The binder covered a helical surface of a DUF4351 domain-containing protein from Sphaerospermopsis reniformis, where leucines and isoleucines lay alongside arginines and glutamines. Every structure and binding effect described here was computed, and none was measured.

Target sequence: MNLSPAYLQQREEWRQEAKQEGRQEGRQEGRQEGQLLLITSLLEGRFGSLDAELSGAVKKIAKFPIAERTQLLLSLGSLSREELLERLRNREE

Starting binder, a 93-residue minibinder: MKEELIKLVEDSIEILDEFGDEEVKEIYEEFVSFNKNLKEDKTLSEDSKFFYIVLMGVILLDFLEEIEKSDKEEVVKETSKLLDELIELVKNN

Structure prediction before any mutation:
Amino acid sequence: MNLSPAYLQQREEWRQEAKQEGRQEGRQEGRQEGQLLLITSLLEGRFGSLDAELSGAVKKIAKFPIAERTQLLLSLGSLSREELLERLRNREE
Amino acid sequence: MKEELIKLVEDSIEILDEFGDEEVKEIYEEFVSFNKNLKEDKTLSEDSKFFYIVLMGVILLDFLEEIEKSDKEEVVKETSKLLDELIELVKNN
Repeated sequence: MNLSPAYLQQREEWRQEAKQEGRQEGRQEGRQEGQLLLITSLLEGRFGSLDAELSGAVKKIAKFPIAERTQLLLSLGSLSREELLERLRNREE
Repeated sequence: MKEELIKLVEDSIEILDEFGDEEVKEIYEEFVSFNKNLKEDKTLSEDSKFFYIVLMGVILLDFLEEIEKSDKEEVVKETSKLLDELIELVKNN
């Protein structure tokens, strides 16, 4: 059974399109995991093992605009656990 | 590998400078200063190096989400590659 050169080229184009779509979805999921991993690493460096409240703070911080998140994280060494959590509660309002 | 780290930081700064918004550019000077200290082999603690690398990863993740809305596929690929390297560095520490 003969496959024409045009058909083979079209099949390769479809394969490349599907491969690229899969890469975009994987990158988006990996970015979300990466962001949570990195913020968790910063909080663990400051406070040690994270309890439920601090683990929840990771997700809240991940939703901040980039400039606000960066300023919070840069000041992390001067914040107590309670000051951090209070800042997050005030931010939600 | 000091030189590999320096190149990674320089590539990240270049992407942020060229394609970042106004909020990202406010943070730009701190990363330029960090890179200068890294190149001059000043007395940077390992905790400080780790902190700034992780923070840069958080910023690149936000930036990548923003540029995916644009027509800059090559920049997305370069930023994703830098992010993969940063995340792997964090996981290995």

The binder's third helix made most of the starting contacts, lying against target Leu38, Leu42, Leu73 and Leu74 and extending past Gln35 and Arg69 to Arg31. Each mutant was made from, and compared with, the best design so far, called the template.

## Mutant 1: E30D/V54A/L55P/V58E

Three of these mutations fell in the binder's third helix, where Val54 packed against target Leu38 and Leu42, Leu55 against Leu73 and Leu74, and Val58 against Leu38 and Arg69. Binder Glu30 only grazed target Leu74. All told, the variant was predicted to bind more weakly, and the template was kept. No reliable pose emerged. Proline disrupts helices and glutamate is costly to bury among leucines, so L55P and V58E were plausible causes, although neither was tested alone.

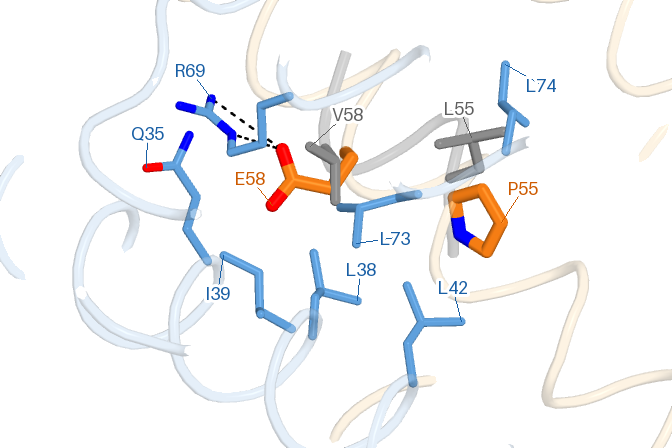
V58E and L55P near target Leu38, Leu42, Arg69, Leu73 and Leu74, with old side chains gray, new ones orange and target residues blue. These views use one predicted model apiece and draw its polar contacts as dashes; the text follows the consensus of the predictions, so the two can differ.

## Mutant 2: L64M

Binder Leu64, in the third helix, rested against target Arg31. With L64M, predicted binding was greatly improved, and this mutant became the template. Methionine kept the Arg31 contact, while binder Val58 gained packing against target Gln35 and Ile39 and a backbone hydrogen bond to Gln35. The flexible, unbranched side chain may have let the helix settle more closely.

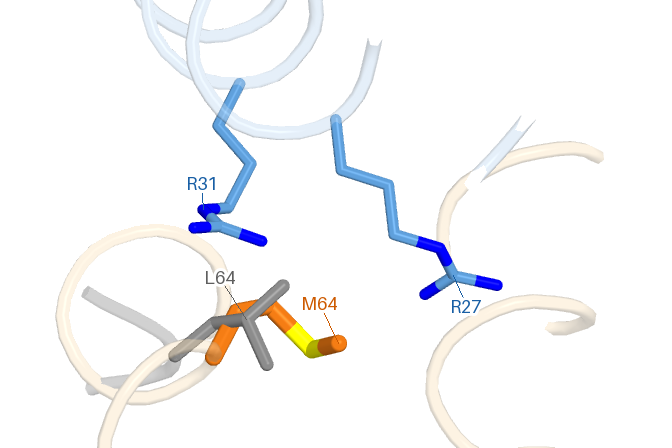
L64M beside target Arg27 and Arg31.

## Mutant 3: L8M

Leu8, in the binder's first helix, had no lasting contact with the target. L8M was predicted to leave binding about as it was and was not retained. Met8 reached target Leu38, but the pose shifted, and binder Ile27 lost target Thr70 while binder Val58 lost target Gln35. Gains and losses may have cancelled.

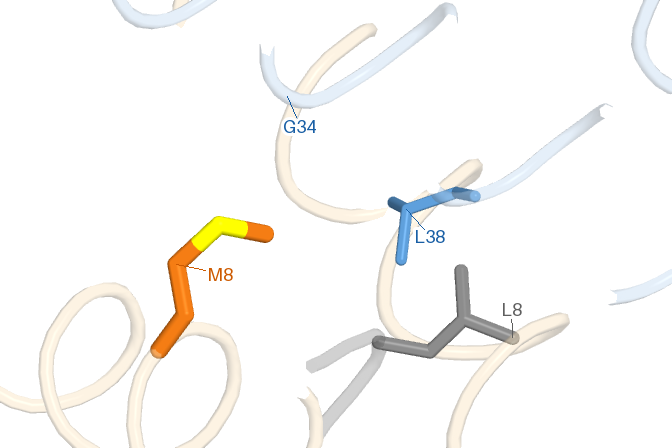
L8M near target Gly34 and Leu38, with the old binder laid onto the new pose.

## Mutant 4: V54T/L61I/D62N/V90I

Binder Val54 touched target Leu38 and Leu42, Leu61 touched target Arg31, Gly34 and Gln35, and Val90 touched target Leu37 and Leu38. Binder Asp62 lay against target Ile66, hydrogen-bonded to Gln35 and formed a salt bridge with Arg69. Overall, the variant was predicted to bind more weakly and was discarded.

In a shifted pose, Thr54 kept its predecessor's contacts, Ile61 exchanged target Arg31 for Leu38, and Ile90 had no steady partner. Asn62 hydrogen-bonded to target Gln35, Arg69 and Thr70 but, being neutral, could not form a salt bridge. The lost charge may have mattered, though its effect could not be separated from the others.

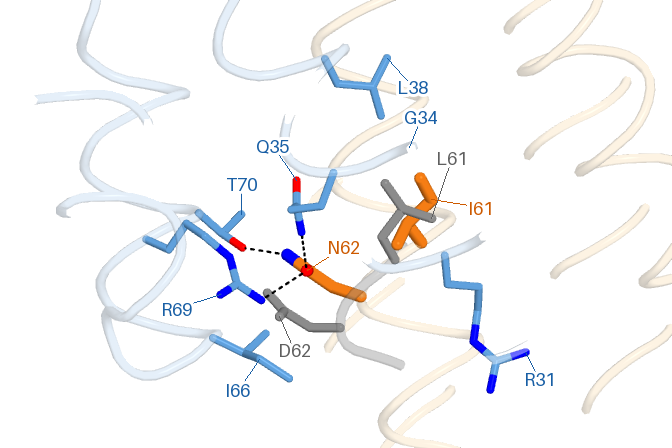
L61I and D62N with target Arg31, Gln35, Leu38, Ile66, Arg69 and Thr70.

## Mutant 5: E65D

Glu65, in the binder's third helix, had no steady partner on the target. With E65D, predicted binding was essentially unchanged, so the template stood. Asp65 formed a salt bridge with target Arg31, but without evident benefit in this setting, perhaps because binder Glu68 already paired with that arginine.

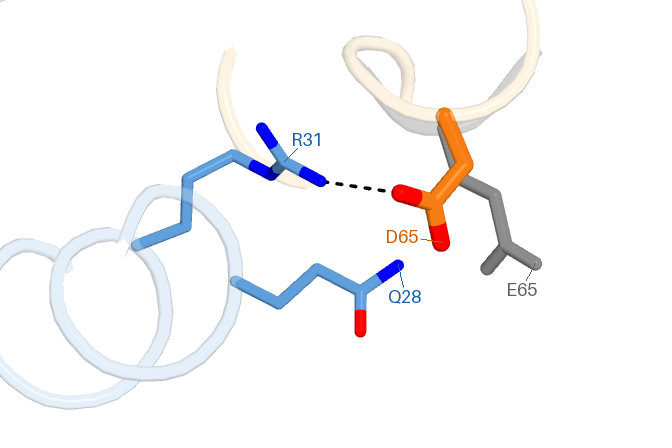
E65D near target Gln28 and Arg31, with the old binder laid onto the new pose.

## Mutant 6: Y52I

Tyr52, also in the binder's third helix, only brushed target Leu74. Y52I was predicted to weaken binding and was dropped. Ile52 made no lasting contact, and the pose moved much as it had with L8M. The contacts did not explain the decline; the aromatic ring may have supported the binder's own fold.

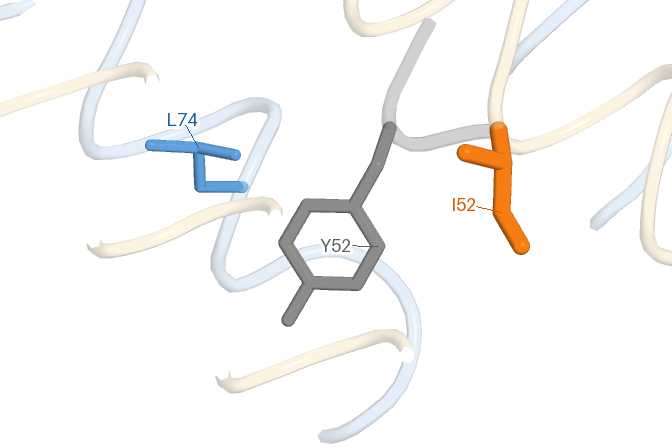
Y52I near target Leu74.

## Mutant 7: E68K

Binder Glu68, near the end of the third helix, formed salt bridges with target Arg27 and Arg31. The E68K variant was predicted to bind far more weakly and was rejected. The complex could no longer be modelled with confidence. Lysine would have put a positive charge beside these arginines, making repulsion the likely cause.

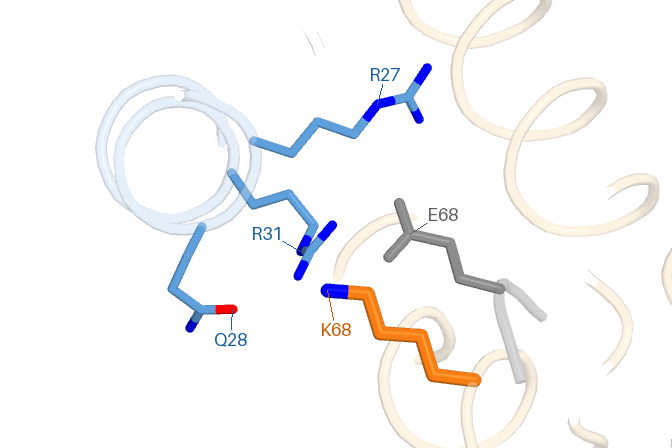
E68K near target Arg27, Gln28 and Arg31, with the variant laid onto the earlier design's pose.

## Mutant 8: I15E/L38V/M64L/L82R

Binder Ile15, Leu38 and Leu82, in the first, second and fourth helices respectively, had no steady target contacts. Binder Met64, here returned to leucine, lay against target Arg31. Predicted binding was improved relative to the template, and all four mutations were carried forward.

Glu15 formed a salt bridge with target Arg31, Arg82 packed against target Thr70, Leu64 still touched Arg31, and Val38 stayed out of contact. The pose shifted, bringing binder Val9, Phe50 and Val58 onto target Leu38, Ser41 and Leu73, respectively, while the link between binder Val58 and target Gln35 disappeared. No single mutation could be credited, but Met64 was evidently dispensable in this combination.

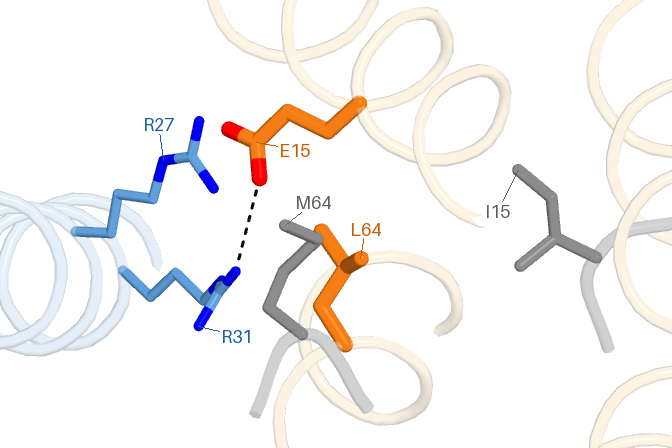
M64L and I15E beside target Arg27 and Arg31.

## Mutant 9: D62K

Binder Asp62 now hydrogen-bonded to target Gln35 and Thr70, touched Ile66 and paired with Arg69. D62K was predicted to weaken binding, and aspartate was kept. Lys62 hydrogen-bonded to the backbone of target Phe64 and packed against Pro65, Ile66 and Arg69, but its positive charge sat close to that arginine. Binder Glu65 also lost its salt bridge to target Arg69. The new packing probably could not make up for turning attraction into repulsion.

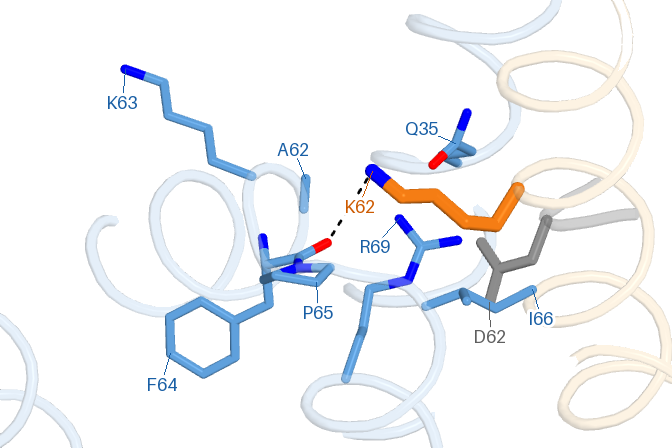
D62K with target Gln35, Phe64, Pro65, Ile66 and Arg69.

## Mutant 10: E85K

Glu85, in the binder's fourth helix, made only glancing contact with target Gln71 and Leu74. The E85K variant was predicted to bind much like the template and was not kept. Lys85 packed against target Leu74, while binder Val9 lost target Leu38. Charge reversal was presumably tolerated here because the neighboring target residues were uncharged.

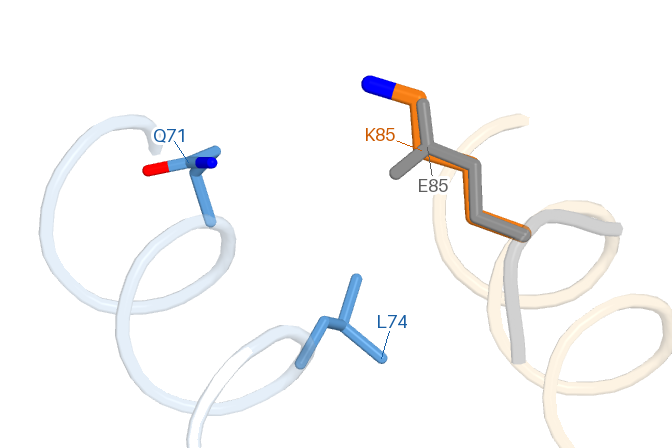
E85K beside target Gln71 and Leu74.

## Mutant 11: E66Y

Binder Glu66, in the third helix, lay against target Ile66. With E66Y, predicted binding was about the same, and glutamate stayed. Tyr66 kept that contact, and binder Ile59 and Arg82 gained packing on target Thr70 and Ile66, respectively. However, binder Glu65 and Glu68 lost their salt bridges to target Arg69 and Arg31, which may have offset the gains.

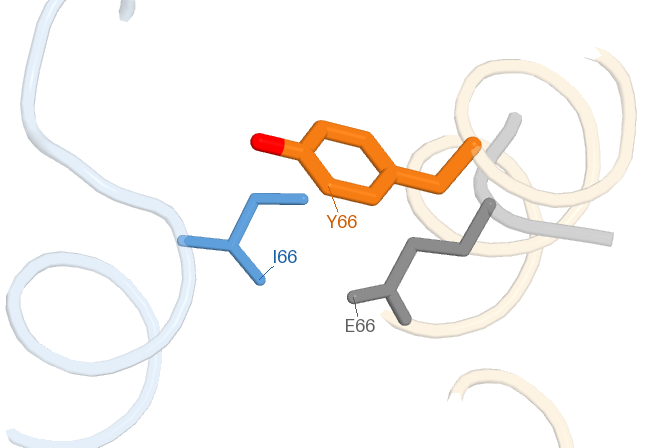
E66Y beside target Ile66.

## Mutant 12: E66W

The same binder Glu66, resting on target Ile66, was next replaced by tryptophan. E66W was predicted to weaken binding and was set aside. Trp66 also packed on target Ile66, and binder Arg82 gained hydrogen bonds to target Thr70 and the Ile66 backbone. These contacts did not account for the decline, though the larger ring system may have been harder to accommodate than tyrosine.

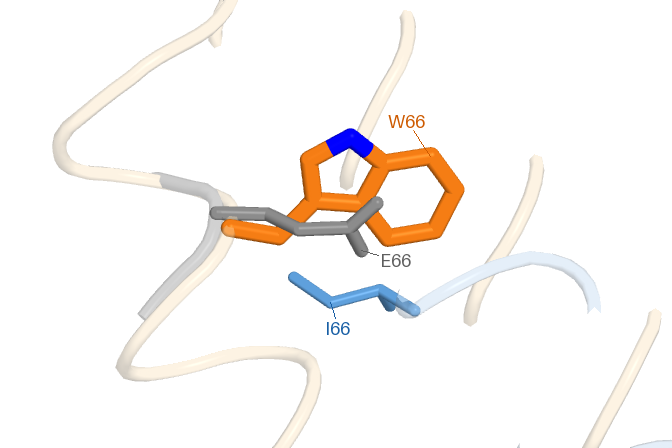
E66W beside target Ile66.

## Mutant 13: E68M

In this template, binder Glu68 formed a salt bridge with target Arg31. All told, the E68M variant was predicted to bind no differently, and it was not adopted. Met68 lost the bridge and merely skimmed target Gln24. This suggested that the earlier lysine had suffered mainly from its positive charge, although the present template also offered Glu15 as another partner for target Arg31.

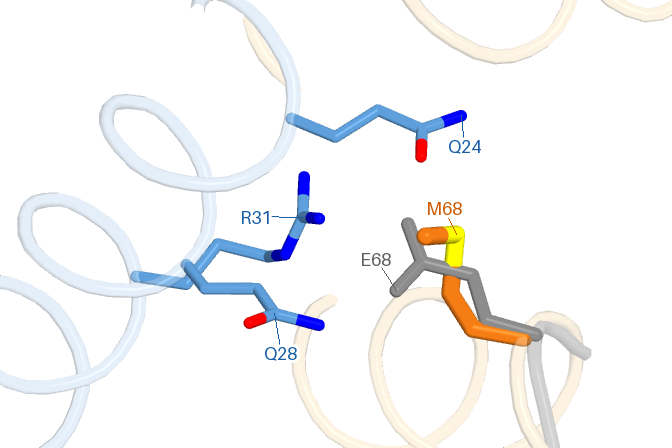
E68M near target Gln24, Gln28 and Arg31.

## Mutant 14: V9E

Val9, in the binder's first helix, packed against target Leu38. With V9E, predicted binding was weakened, so valine remained. Glu9 scarcely reached the leucine, and the pose shifted. Because E85K had lost the same contact without a predicted penalty, the likelier problem was a carboxylate placed beside a hydrophobic surface.

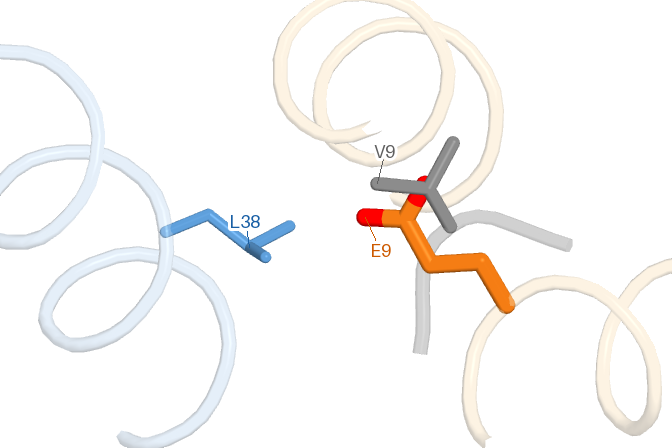
V9E near target Leu38.

## Mutant 15: V54A

Binder Val54 sat against target Leu38 and Leu42. V54A was predicted to leave binding essentially as it was, and the template stood. Ala54 retained only the Leu42 contact, while binder Leu5 replaced Val9 against target Leu38 and binder Leu8 reached target Gly34. The first helix apparently compensated for the smaller side chain.

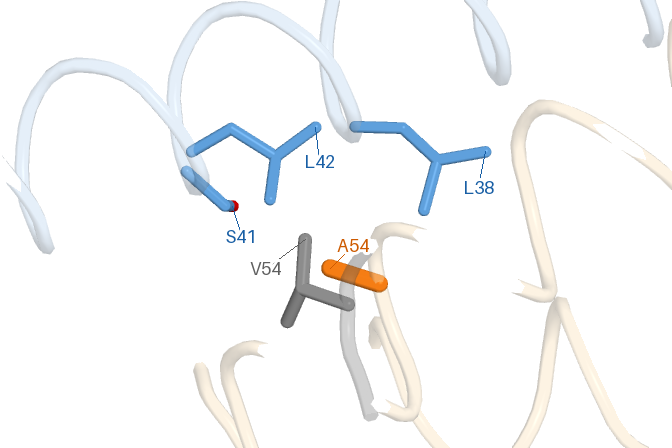
V54A with target Leu38, Ser41 and Leu42.

## Mutant 16: E65D

E65D was tried again, now in a template where binder Glu65 touched target Ile66 and paired with Arg69. The variant was predicted to bind more strongly and became the template. Asp65 paired instead with target Arg31. Binder Arg82 gained packing on target Ile66 and binder Leu89 on target Leu74, while binder Asp62 lost its hydrogen bond to target Thr70. The same Arg31 bridge had brought no predicted gain earlier, so the benefit probably depended on the changed surroundings, perhaps through closer packing of the fourth helix.

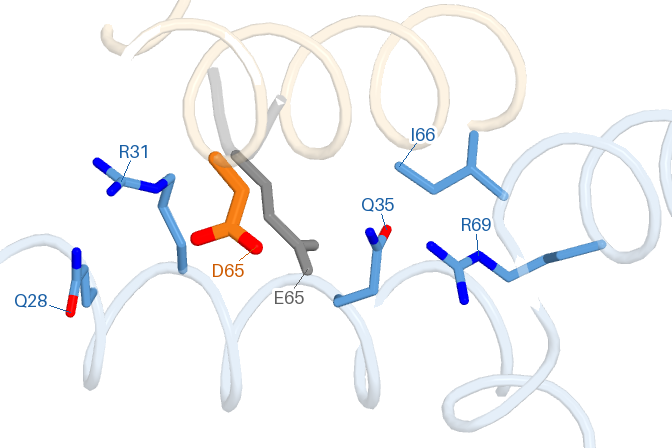
E65D with target Arg31, Gln35, Ile66 and Arg69.

## Mutant 17: L61I

Binder Leu61 lay across target Arg31, Gly34, Gln35 and Leu38. With L61I, predicted binding was about unchanged, and leucine was retained. Ile61 lost target Leu38 but kept the other contacts, suggesting that either aliphatic shape could fill the space over the glycine.

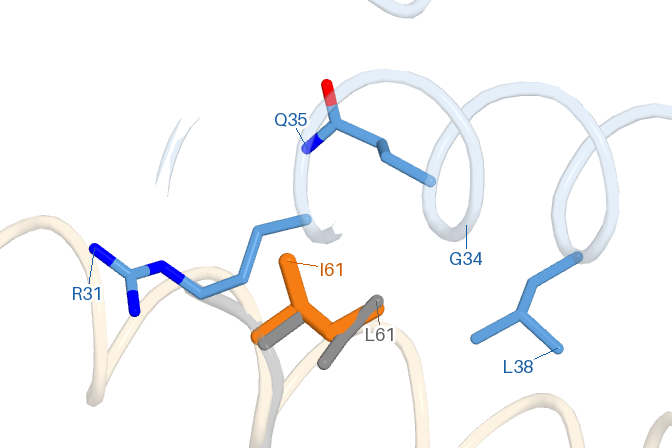
L61I with target Arg31, Gly34, Gln35 and Leu38.

## Mutant 18: E68D

Binder Glu68 still formed its salt bridge with target Arg31. E68D was predicted to leave binding much as it was and was not taken up. The shorter Asp68 lost the bridge and only grazed target Gln24. As with methionine, the loss seemed affordable, possibly because binder Asp65 also served target Arg31.

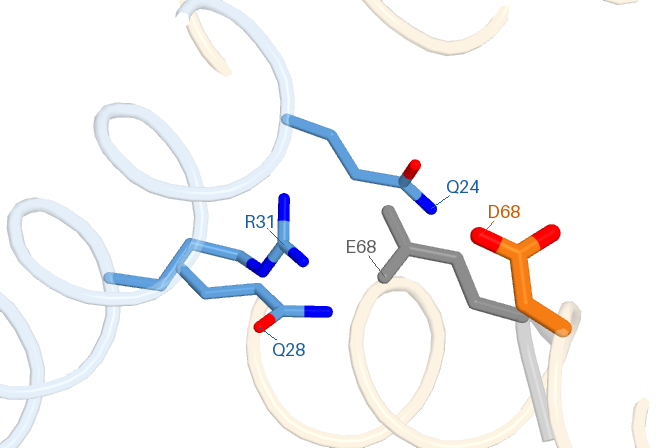
E68D near target Gln24, Gln28 and Arg31.

## The resulting design

Mutant 16 was the best design overall, with a confidently modelled interface and far stronger predicted binding than the starting binder. It carried I15E/L38V/E65D/L82R, position 64 having reverted to leucine.

Final sequence: MKEELIKLVEDSIEELDEFGDEEVKEIYEEFVSFNKNVKEDKTLSEDSKFFYIVLMGVILLDFLDEIEKSDKEEVVKETSKRLDELIELVKNN

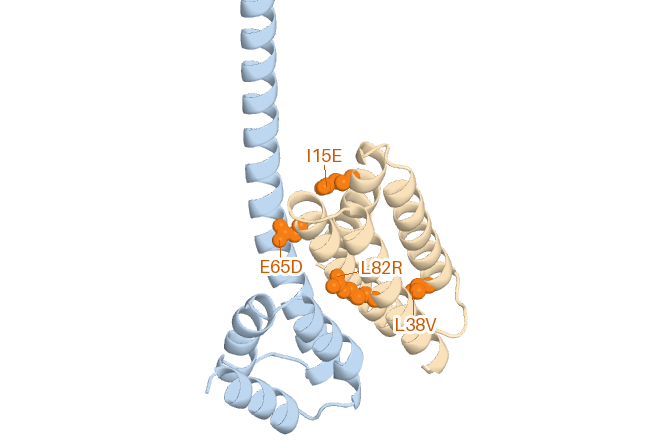
The final complex, with the target pale blue, the binder pale orange and side chains that differ from the start as orange spheres.

The predictions favored a nonpolar face against target Leu38, Leu42, Leu73 and Leu74. Binder Phe51, Val54, Leu55, Val58 and Leu61 supplied its center, flanked by Leu5 and Val9 on one side and Leu86 and Leu89 on the other. Alanine at binder position 54 and isoleucine at 61 were tolerated, while tyrosine was preferred to isoleucine at 52.

Around this face, the predictions favored acidic side chains opposite the target's arginines: binder Asp62 at Arg69, Asp65 and Glu68 at Arg31, and Glu18 at Arg27. Glu15 arrived in a favorable combination, but its bridge did not persist in the final model, and even the Glu68 bridge was dispensable in later templates. The predictions argued against lysine at binder position 62 or 68, glutamate at 9 and tryptophan at 66, and, less certainly, against proline or a buried charge in the middle of the third helix.